Interviewer: What is the target?

Designer: An ECF sigma factor, or possibly one domain of it, from an unclassified Caudoviricetes phage. The binder is a nanobody. Nothing here rests on binding measurements; structures and outcomes alike are predictions.

Interviewer: The target sequence is MDRGLIKYFWDCGDSQIIEFAMIRARLNRREKEAVSLLLDECYTQEKAAEVMDISVRNVQKIWYSAADKLLSIPWVVAYAKELKNK

The starting nanobody, numbered sequentially along its chain, is QVQLQESGGGLVQAGGSLRLSCAASGNIPIFDLMGWYRQAPGKERELVAGIDDEDATLYADSVKGRFTISRDNAKNTVYLQMNSLKPEDTAVYYCAVGSGYEFFFPSRLGYWGQGTQVTVSS

A model of the two together, with the target as the first chain:
């Protein structure tokens, strides 16, 4: 599983597409917070951990869970690959 | 070949309700997303609501809390319950079906209904 694809998907810049993907992936509150801090605000995992008041290891676990959920959706993967190849 | 048939449009007073239906027929592959676009005079076609094959739903901000999308998989039919209608909701409503993310790009969609007029008078 190539978690790097999520960055290409997120950089599409379309908030409706991203919102629907998060709903379809059923991200929980912590997962939505982590992806926002890491991908929208472009924080390091250390800064995100500080904001979320949890360990860096927990930020990484939450990020992996969120990324894996999003990449389980076939059309997310397909769109990410299209964007990567442009 | 896929056909989409909308029904349920009409004239209604502000504050009223309408329920739109869209039945899909023909040689239909299983679609990831179905939903509704609308186009008011002089405006671009805009997404109103979408629903996928696992009942995840998305709404335009202008209709959240007033409109509800649902589907009946056995009938290949999607519904739009429109409550608390406003004159600004006046538009032709189009049923749309798309494979994955292409649903969000009207220029890529191959399957549209013919449209049903919704008119909300003040």
């Amino acid at each position: 599983m190539d978690r790097g694809l999520i960055k290409y998907f997120w950089d599409c810049g379309d908030s409706q597409i991203i919102e629907f993907a998060m709903i379809r992936a059923r991200l929980n509150r912590r997962e939505k917070e982590a992806v926002s801090l890491l991908l929208d605000e472009c924080y390091t995992q250390e800064k995100a951990a500080e904001v979320m008041d949890i360990s860096v290891r927990n930020v990484q676990k939450i990020w992996y869970s969120a990324a894996d959920k999003l990449l389980s959706i076939p059309w997310v993967v397909a769109y990410a690959k299209e964007l990567k190849n442009k | 070949q896929v056909q989409l048939q909308e029904s349920g449009g009409g004239l209604v007073q502000a504050g009223g309700s309408l329920r739109l239906s869209c039945a899909a027929s023909g040689n239909i592959p299983i679609f990831d997303l179905m939903g509704w676009y609308r186009q008011a005079p002089g405006k671009e076609r805009e997404l109103v609501a979408g629903i996928d094959d696992e009942d995840a739903t998305l709404y335009a901000d202008s209709v959240k809390g007033r409109f509800t999308i649902s589907r009946d998989n056995a009938k290949n039919t999607v519904y739009l319950q429109m409550n608390s209608l406003k004159p600004e909701d006046t538009a032709v409503y189009y049923c749309a079906v798309g494979s994955g993310y292409e649903f969000f790009f009207p220029s890529r969609l191959g399957y549209w209904g013919q449209g049903t007029q919704v008119t909300v008078s003040s």

Where is the site?

Designer: Mostly on helices, where the target offers Ile17, Phe20, Trp75 and Tyr79 among polar neighbors. The nanobody covers Phe20 with Leu33 from CDR1, Asp52, Ala56 and Leu58 from CDR2, and Phe104 from CDR3, while its Tyr101 and Phe105 reach Tyr79. Binder Asp52 and Glu54 form salt bridges with target Arg24, binder Lys64 with Glu19, and binder Arg108 with Glu82.

Interviewer: Each round mutates the reference, the best nanobody so far. What does glycine in place of Phe104 do?

Designer: It scores far below the starting design. The ring lies against target Ile17 and Phe20, and without it no reliable pose emerges. Glycine probably leaves a hollow over this hydrophobic patch and loosens the loop.

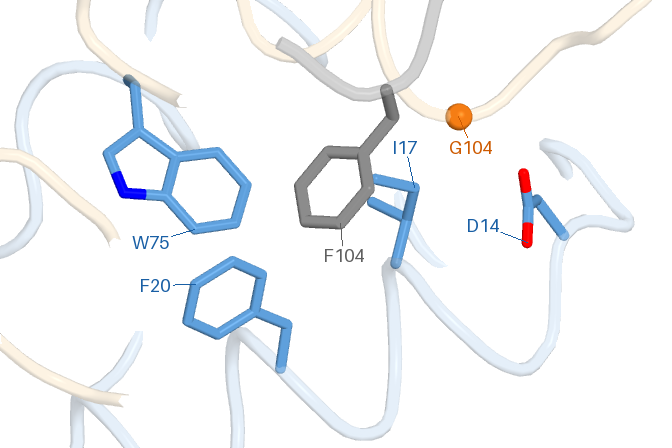
Glycine in place of Phe104 near target Ile17, Phe20 and Trp75, with the old side chain gray, the new orange and target residues blue. Here and below, any dashes link polar atoms that lie close in one sampled model; the description keeps to bonds found in a majority of the models.

Interviewer: And isoleucine in place of Leu33, alanine in place of Thr57 and serine in place of Gly110?

Designer: Predicted binding is improved, and this becomes the reference. Isoleucine keeps the nonpolar contact with target Phe20, position 57 still only grazes Phe20 and Ile23, and position 110 makes no lasting contact. Binder Ala56 trades Phe20 for Ile23. No one mutation can be credited.

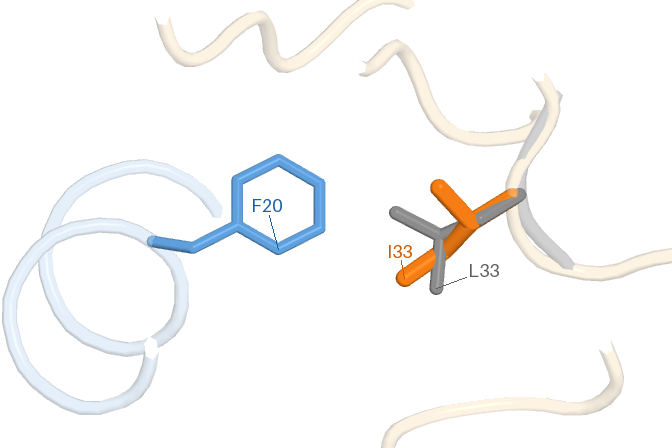
Isoleucine in place of Leu33, beside target Phe20.

Interviewer: What about phenylalanine in place of both Glu54 and Tyr101?

Designer: Predicted binding is essentially unchanged, so the reference stays. Position 54 still rests on target Arg24 but loses a backbone hydrogen bond to Arg26. Position 101 keeps its packing but loses its hydrogen bond to target Glu82. Binder Ala56 regains Phe20.

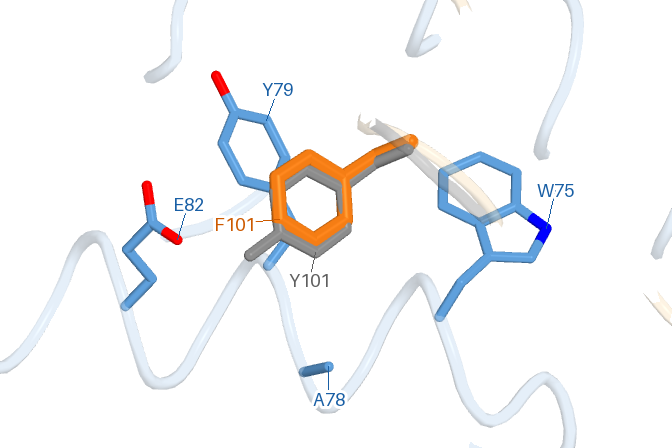
Phenylalanine in place of Tyr101, with target Trp75, Ala78, Tyr79 and Glu82.

Interviewer: And phenylalanine in place of Tyr101 alone?

Designer: It scores about level with the reference and isn't kept. Either ring meets target Trp75, Ala78, Tyr79 and Glu82. Only the hydroxyl's bond to Glu82 goes, and it seems worth little, perhaps because water can satisfy those groups equally well.

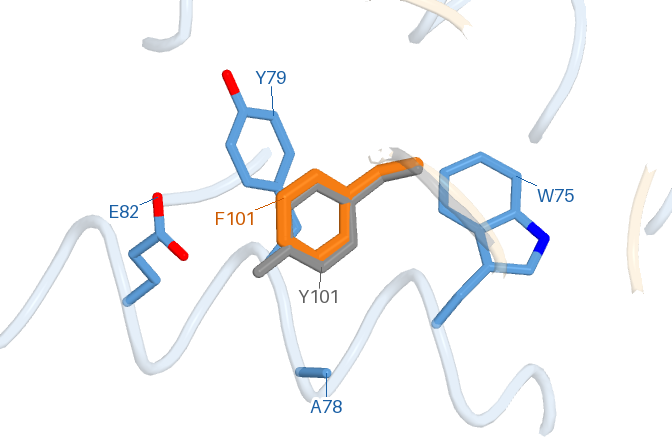
Phenylalanine in place of Tyr101, among target Trp75, Ala78, Tyr79 and Glu82.

Interviewer: What happens with isoleucine in place of Phe105?

Designer: It is predicted to stabilize the complex and is carried forward. Phenylalanine touches target Ile17 and Tyr79, isoleucine only Ile17. Meanwhile binder Tyr101 shifts its packing from Ala78 and Glu82 to Ile17, framework Leu47 reaches target Gln16, and Ala56 meets Phe20. The smaller, branched side chain may let its neighbors settle more snugly.

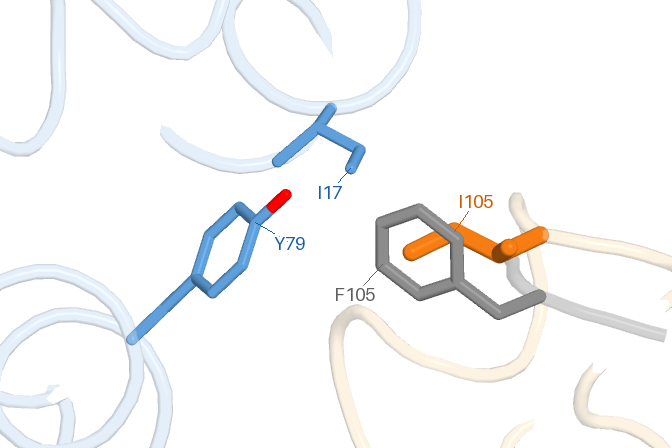
Isoleucine in place of Phe105, with target Ile17 and Tyr79.

Interviewer: Now phenylalanine in place of Tyr101, with valine in place of Leu109?

Designer: The pair scores above the reference and replaces it. The ring stays on target Ile17, Trp75 and Tyr79, giving up the hydrogen bond to Glu82. Position 109 has no stable target contact either way. Valine may shape CDR3, or phenylalanine may suit the repacked surroundings, but the contacts don't settle it.

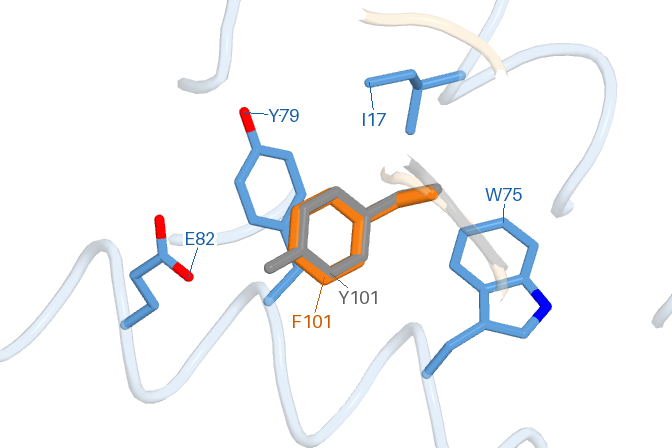
Phenylalanine in place of Tyr101, near target Ile17, Trp75, Tyr79 and Glu82.

Interviewer: How about lysine in place of both Ile33 and Gly100?

Designer: Predicted binding is sharply reduced, with no trustworthy pose. In the reference, Ile33 touches target Phe20 and Gly100 brushes Trp75. Long, charged side chains may be hard to accommodate against these aromatic rings, though either lysine could be responsible.

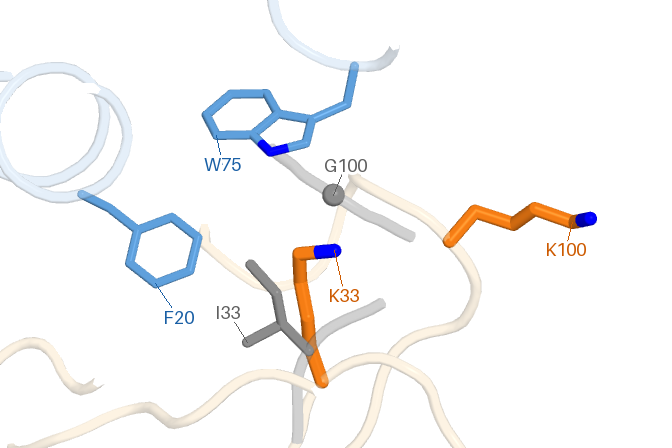
Lysine in place of Ile33 and Gly100, with target Phe20 and Trp75.

Interviewer: And histidine in place of Leu58, with asparagine in place of Arg108?

Designer: That scores far below the reference, and the nanobody can't be placed with confidence. Leu58 spans target Gln16, Glu19 and Phe20, while Arg108 pairs with Glu82. Histidine is more polar than leucine and asparagine has no charge, so both packing and the salt bridge plausibly suffer.

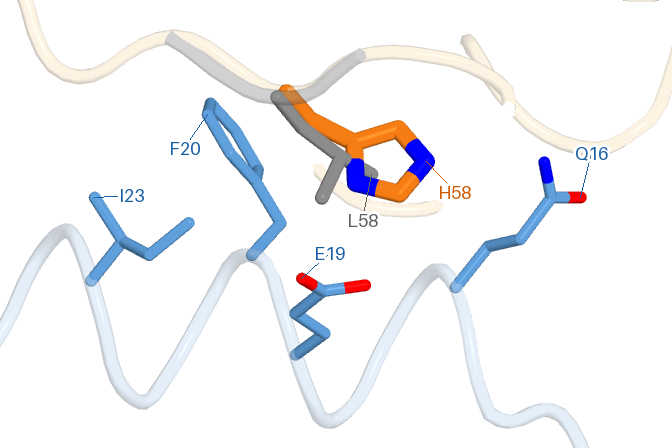
Histidine in place of Leu58, near target Gln16, Glu19, Phe20 and Ile23.

Interviewer: What of leucine in place of Phe101 and glutamate in place of Phe104?

Designer: They are predicted to destabilize the complex severely, leaving no dependable pose. Between them, the original rings cover target Ile17, Phe20, Trp75 and Tyr79. Leucine offers less surface, and burying glutamate there would likely mean stripping water from an unpartnered charge.

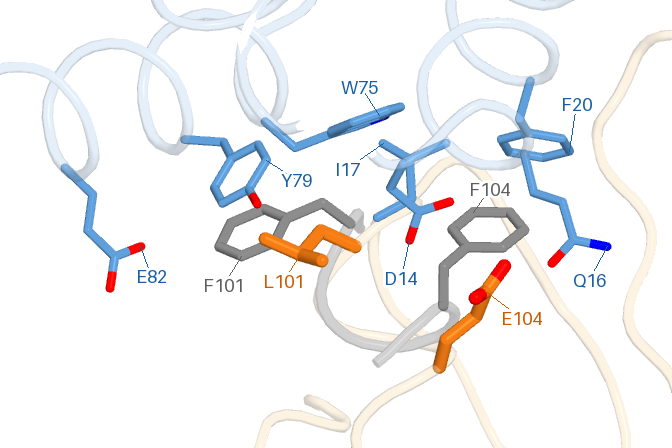
Leucine in place of Phe101 and glutamate in place of Phe104, with target Ile17, Phe20, Trp75 and Tyr79.

Interviewer: Then arginine in place of Phe101, leucine in place of Phe104 and tyrosine in place of Arg108?

Designer: Predicted binding is greatly reduced, and the pose is uncertain. Both rings that meet target Ile17 are gone, a charge arrives where the binder faces Trp75 and Tyr79, and tyrosine can't form the salt bridge with Glu82. Their separate costs are unknown.

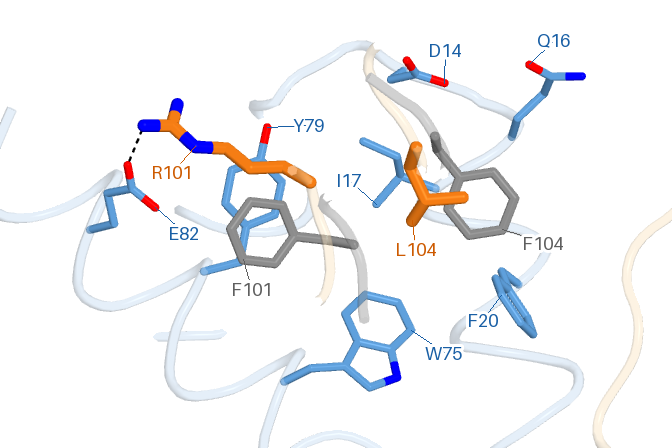
Arginine in place of Phe101 and leucine in place of Phe104, with target Ile17, Phe20, Trp75 and Tyr79.

Interviewer: What about aspartate in place of Gly50, glutamate in place of Asp52 and leucine in place of Ile105?

Designer: These score far below the reference, without a convincing pose. Gly50 just skims target Phe20, so aspartate might crowd that ring with a charge. Glutamate lengthens the acid that touches Phe20 and pairs with Arg24, and leucine alters the shape facing target Ile17. Any could contribute.

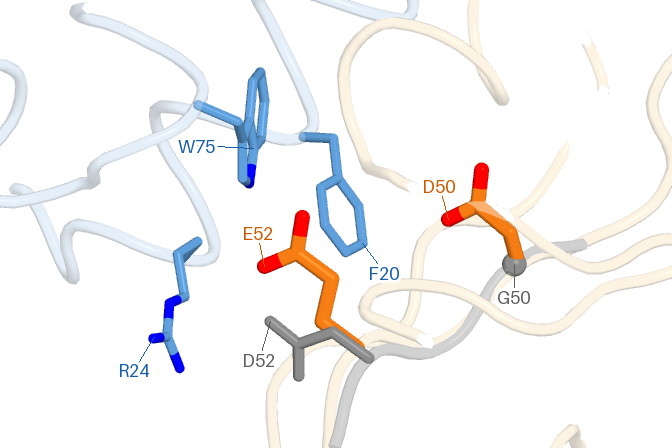
Glutamate in place of Asp52 and aspartate in place of Gly50, laid onto the reference pose near target Phe20, Arg24 and Trp75.

Interviewer: And isoleucine in place of Asp52, by itself?

Designer: It is predicted to destabilize the complex strongly. Isoleucine touches target Phe20 and Arg24, but the salt bridge to Arg24 disappears, and binder Ala56 leaves Phe20. A new bridge from binder Asp55 to target Arg26 doesn't compensate. This spot appears to need charge pairing more than extra nonpolar surface.

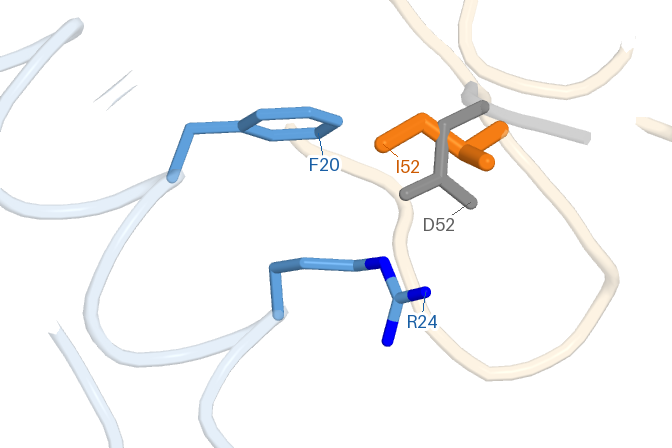
Isoleucine in place of Asp52, with target Phe20 and Arg24.

Interviewer: How does leucine in place of Phe101 fare alone?

Designer: It scores far below the reference. Leucine keeps target Ile17 and Tyr79 but misses Trp75, while binder Ile105 loses Ile17 and Ala56 loses Phe20. Being hydrophobic seems insufficient here: a broad, flat ring probably spans the patch and steadies nearby packing.

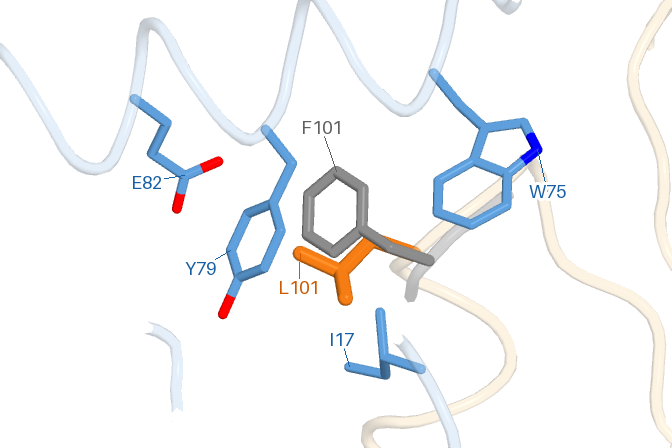
Leucine in place of Phe101, with target Ile17, Trp75, Tyr79 and Glu82.

Interviewer: And proline in place of Ser99, glycine in place of Phe101 and tyrosine in place of Ile105?

Designer: Predicted binding is much reduced. Glycine only grazes target Ile17 and Trp75 and loses Tyr79. Tyrosine keeps Ile17 and adds a hydrogen bond to target Asp14, but binder Arg108 parts from Glu82 and Ala56 from Phe20. Position 99 makes no lasting contact either way. The missing ring is a likely cause, though proline could also distort the loop.

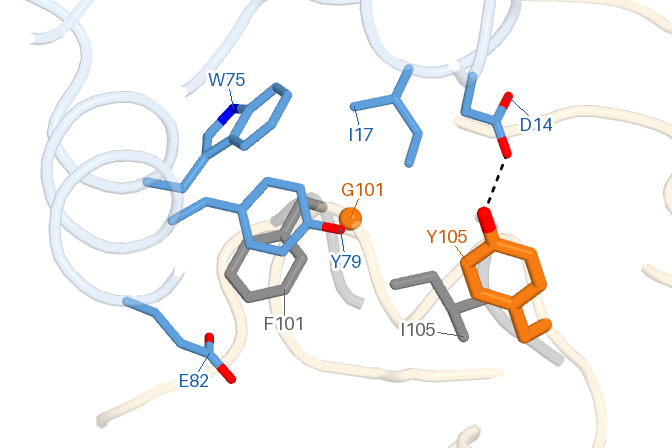
Glycine in place of Phe101 and tyrosine in place of Ile105, with target Asp14, Ile17, Trp75 and Tyr79.

Interviewer: What about methionine in place of Asp32 and leucine in place of Phe104?

Designer: The pair scores plainly below the reference. Methionine loses a faint contact with target Trp75. Leucine still meets Ile17 and Phe20, but binder Asp52 and Ala56 leave Phe20, and Phe101 leaves Ile17. Leucine may fill the space only partly, though its effect isn't isolated.

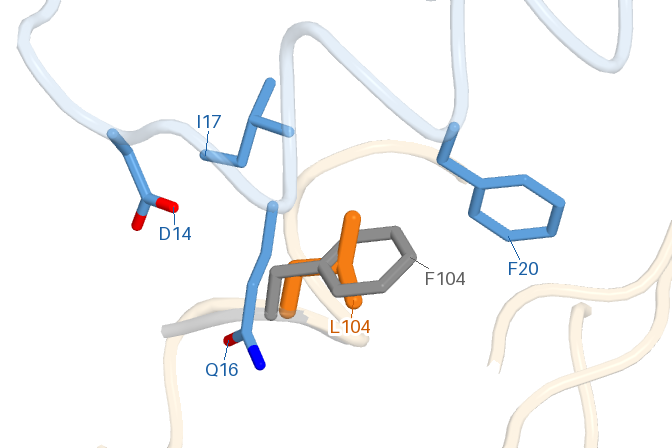
Leucine in place of Phe104, near target Asp14, Gln16, Ile17 and Phe20.

Interviewer: And alanine in place of Glu54, with phenylalanine in place of Leu58?

Designer: Predicted binding is heavily reduced. Alanine gives up the packing and salt bridge with target Arg24, merely brushing Arg26. Phenylalanine retains Gln16, Glu19 and Phe20, but binder Phe101 and Ile105 lose Ile17, and binder Asp61 nears the like-charged target Glu19. The larger residue may tilt the nanobody. Losing the acid needn't be the cause, since an earlier variant with phenylalanine at 54 holds level.

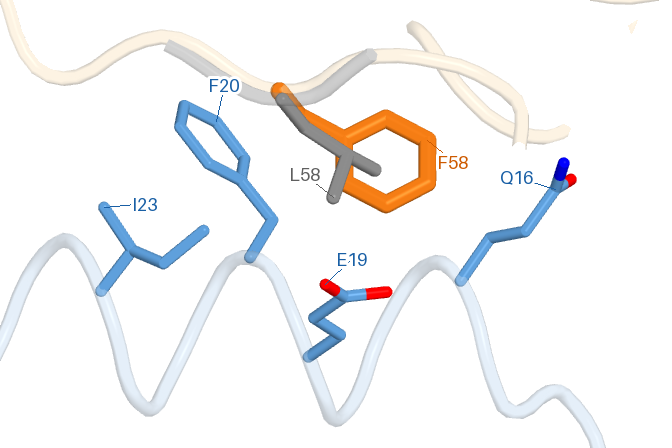
Phenylalanine in place of Leu58, with target Gln16, Glu19, Phe20 and Ile23.

Interviewer: How about isoleucine in place of Asp52, tryptophan in place of Glu54 and tyrosine in place of Phe104?

Designer: They are predicted to destabilize the complex greatly, and no clear pose results. Both acids that pair with target Arg24 vanish, and the mutation at 52 is costly even alone. Tyrosine adds a hydroxyl to the ring facing target Ile17 and Phe20, but its own effect can't be judged.

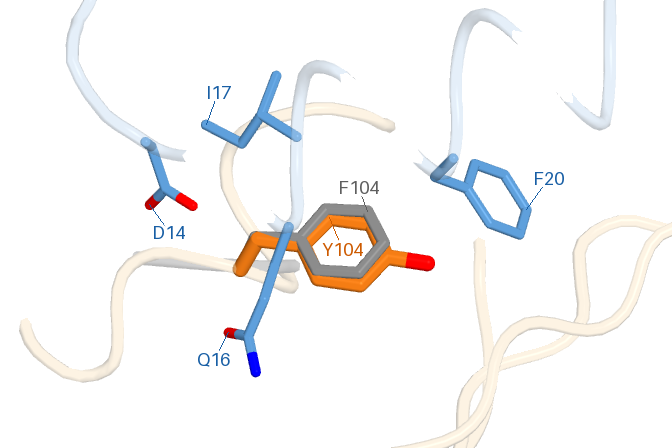
Tyrosine in place of Phe104, laid onto the reference pose near target Asp14, Gln16, Ile17 and Phe20.

Interviewer: And isoleucine in place of Leu58, with methionine in place of Phe104?

Designer: This scores far below the reference. Isoleucine keeps target Glu19 and Phe20 but loses Gln16, which methionine picks up alongside Ile17 and Phe20. Binder Phe101 trades Ile17 for Ala78, and Asp52 and Ala56 leave Phe20. Both replacements are hydrophobic, which suggests that shape matters too.

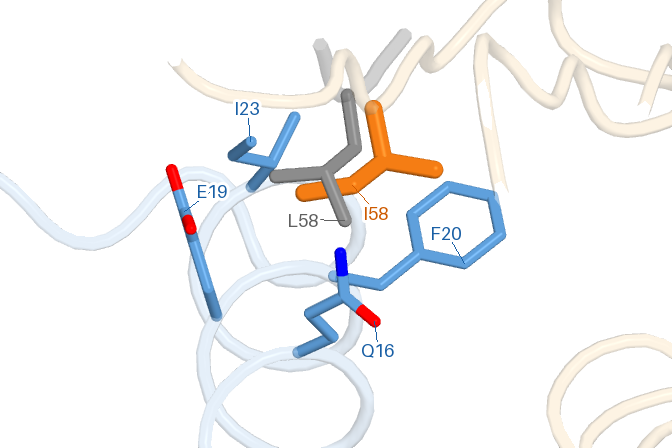
Isoleucine in place of Leu58, with target Gln16, Glu19, Phe20 and Ile23.

Interviewer: Which design is best overall?

Designer: The reference from round six, which scores far above the start and has a confidently predicted interface. It carries Ile33, Ala57, Phe101, Ile105, Val109 and Ser110, and its sequence is QVQLQESGGGLVQAGGSLRLSCAASGNIPIFDIMGWYRQAPGKERELVAGIDDEDAALYADSVKGRFTISRDNAKNTVYLQMNSLKPEDTAVYYCAVGSGFEFFIPSRVSYWGQGTQVTVSS

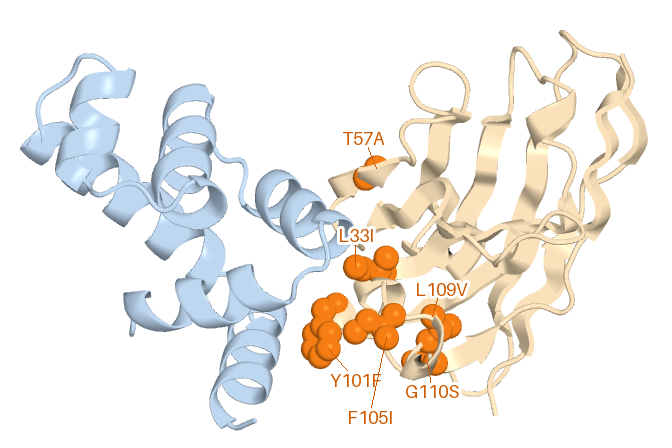
The whole final complex, target pale blue and binder pale orange, with side chains that differ from the start as orange spheres.

Interviewer: So what does this target want from a binder?

Designer: The predictions favor well-fitted nonpolar cover over the target's Ile17, Phe20, Trp75 and Tyr79. That means an aromatic ring at binder position 101, where the hydroxyl is dispensable, phenylalanine at 104, and isoleucine over phenylalanine at 105. Ile33 and Leu58 complete the cover on Phe20, though those positions change only alongside others.

Around that patch, they favor aspartate at binder position 52 facing target Arg24, while 54 seems more tolerant. Binder Lys64 and Arg108 pair with target Glu19 and Glu82, but their individual worth is untested. The predictions argue against shrinking the rings at 101 and 104, trading Asp52 for a nonpolar residue and, less directly, pushing charges into the hydrophobic center.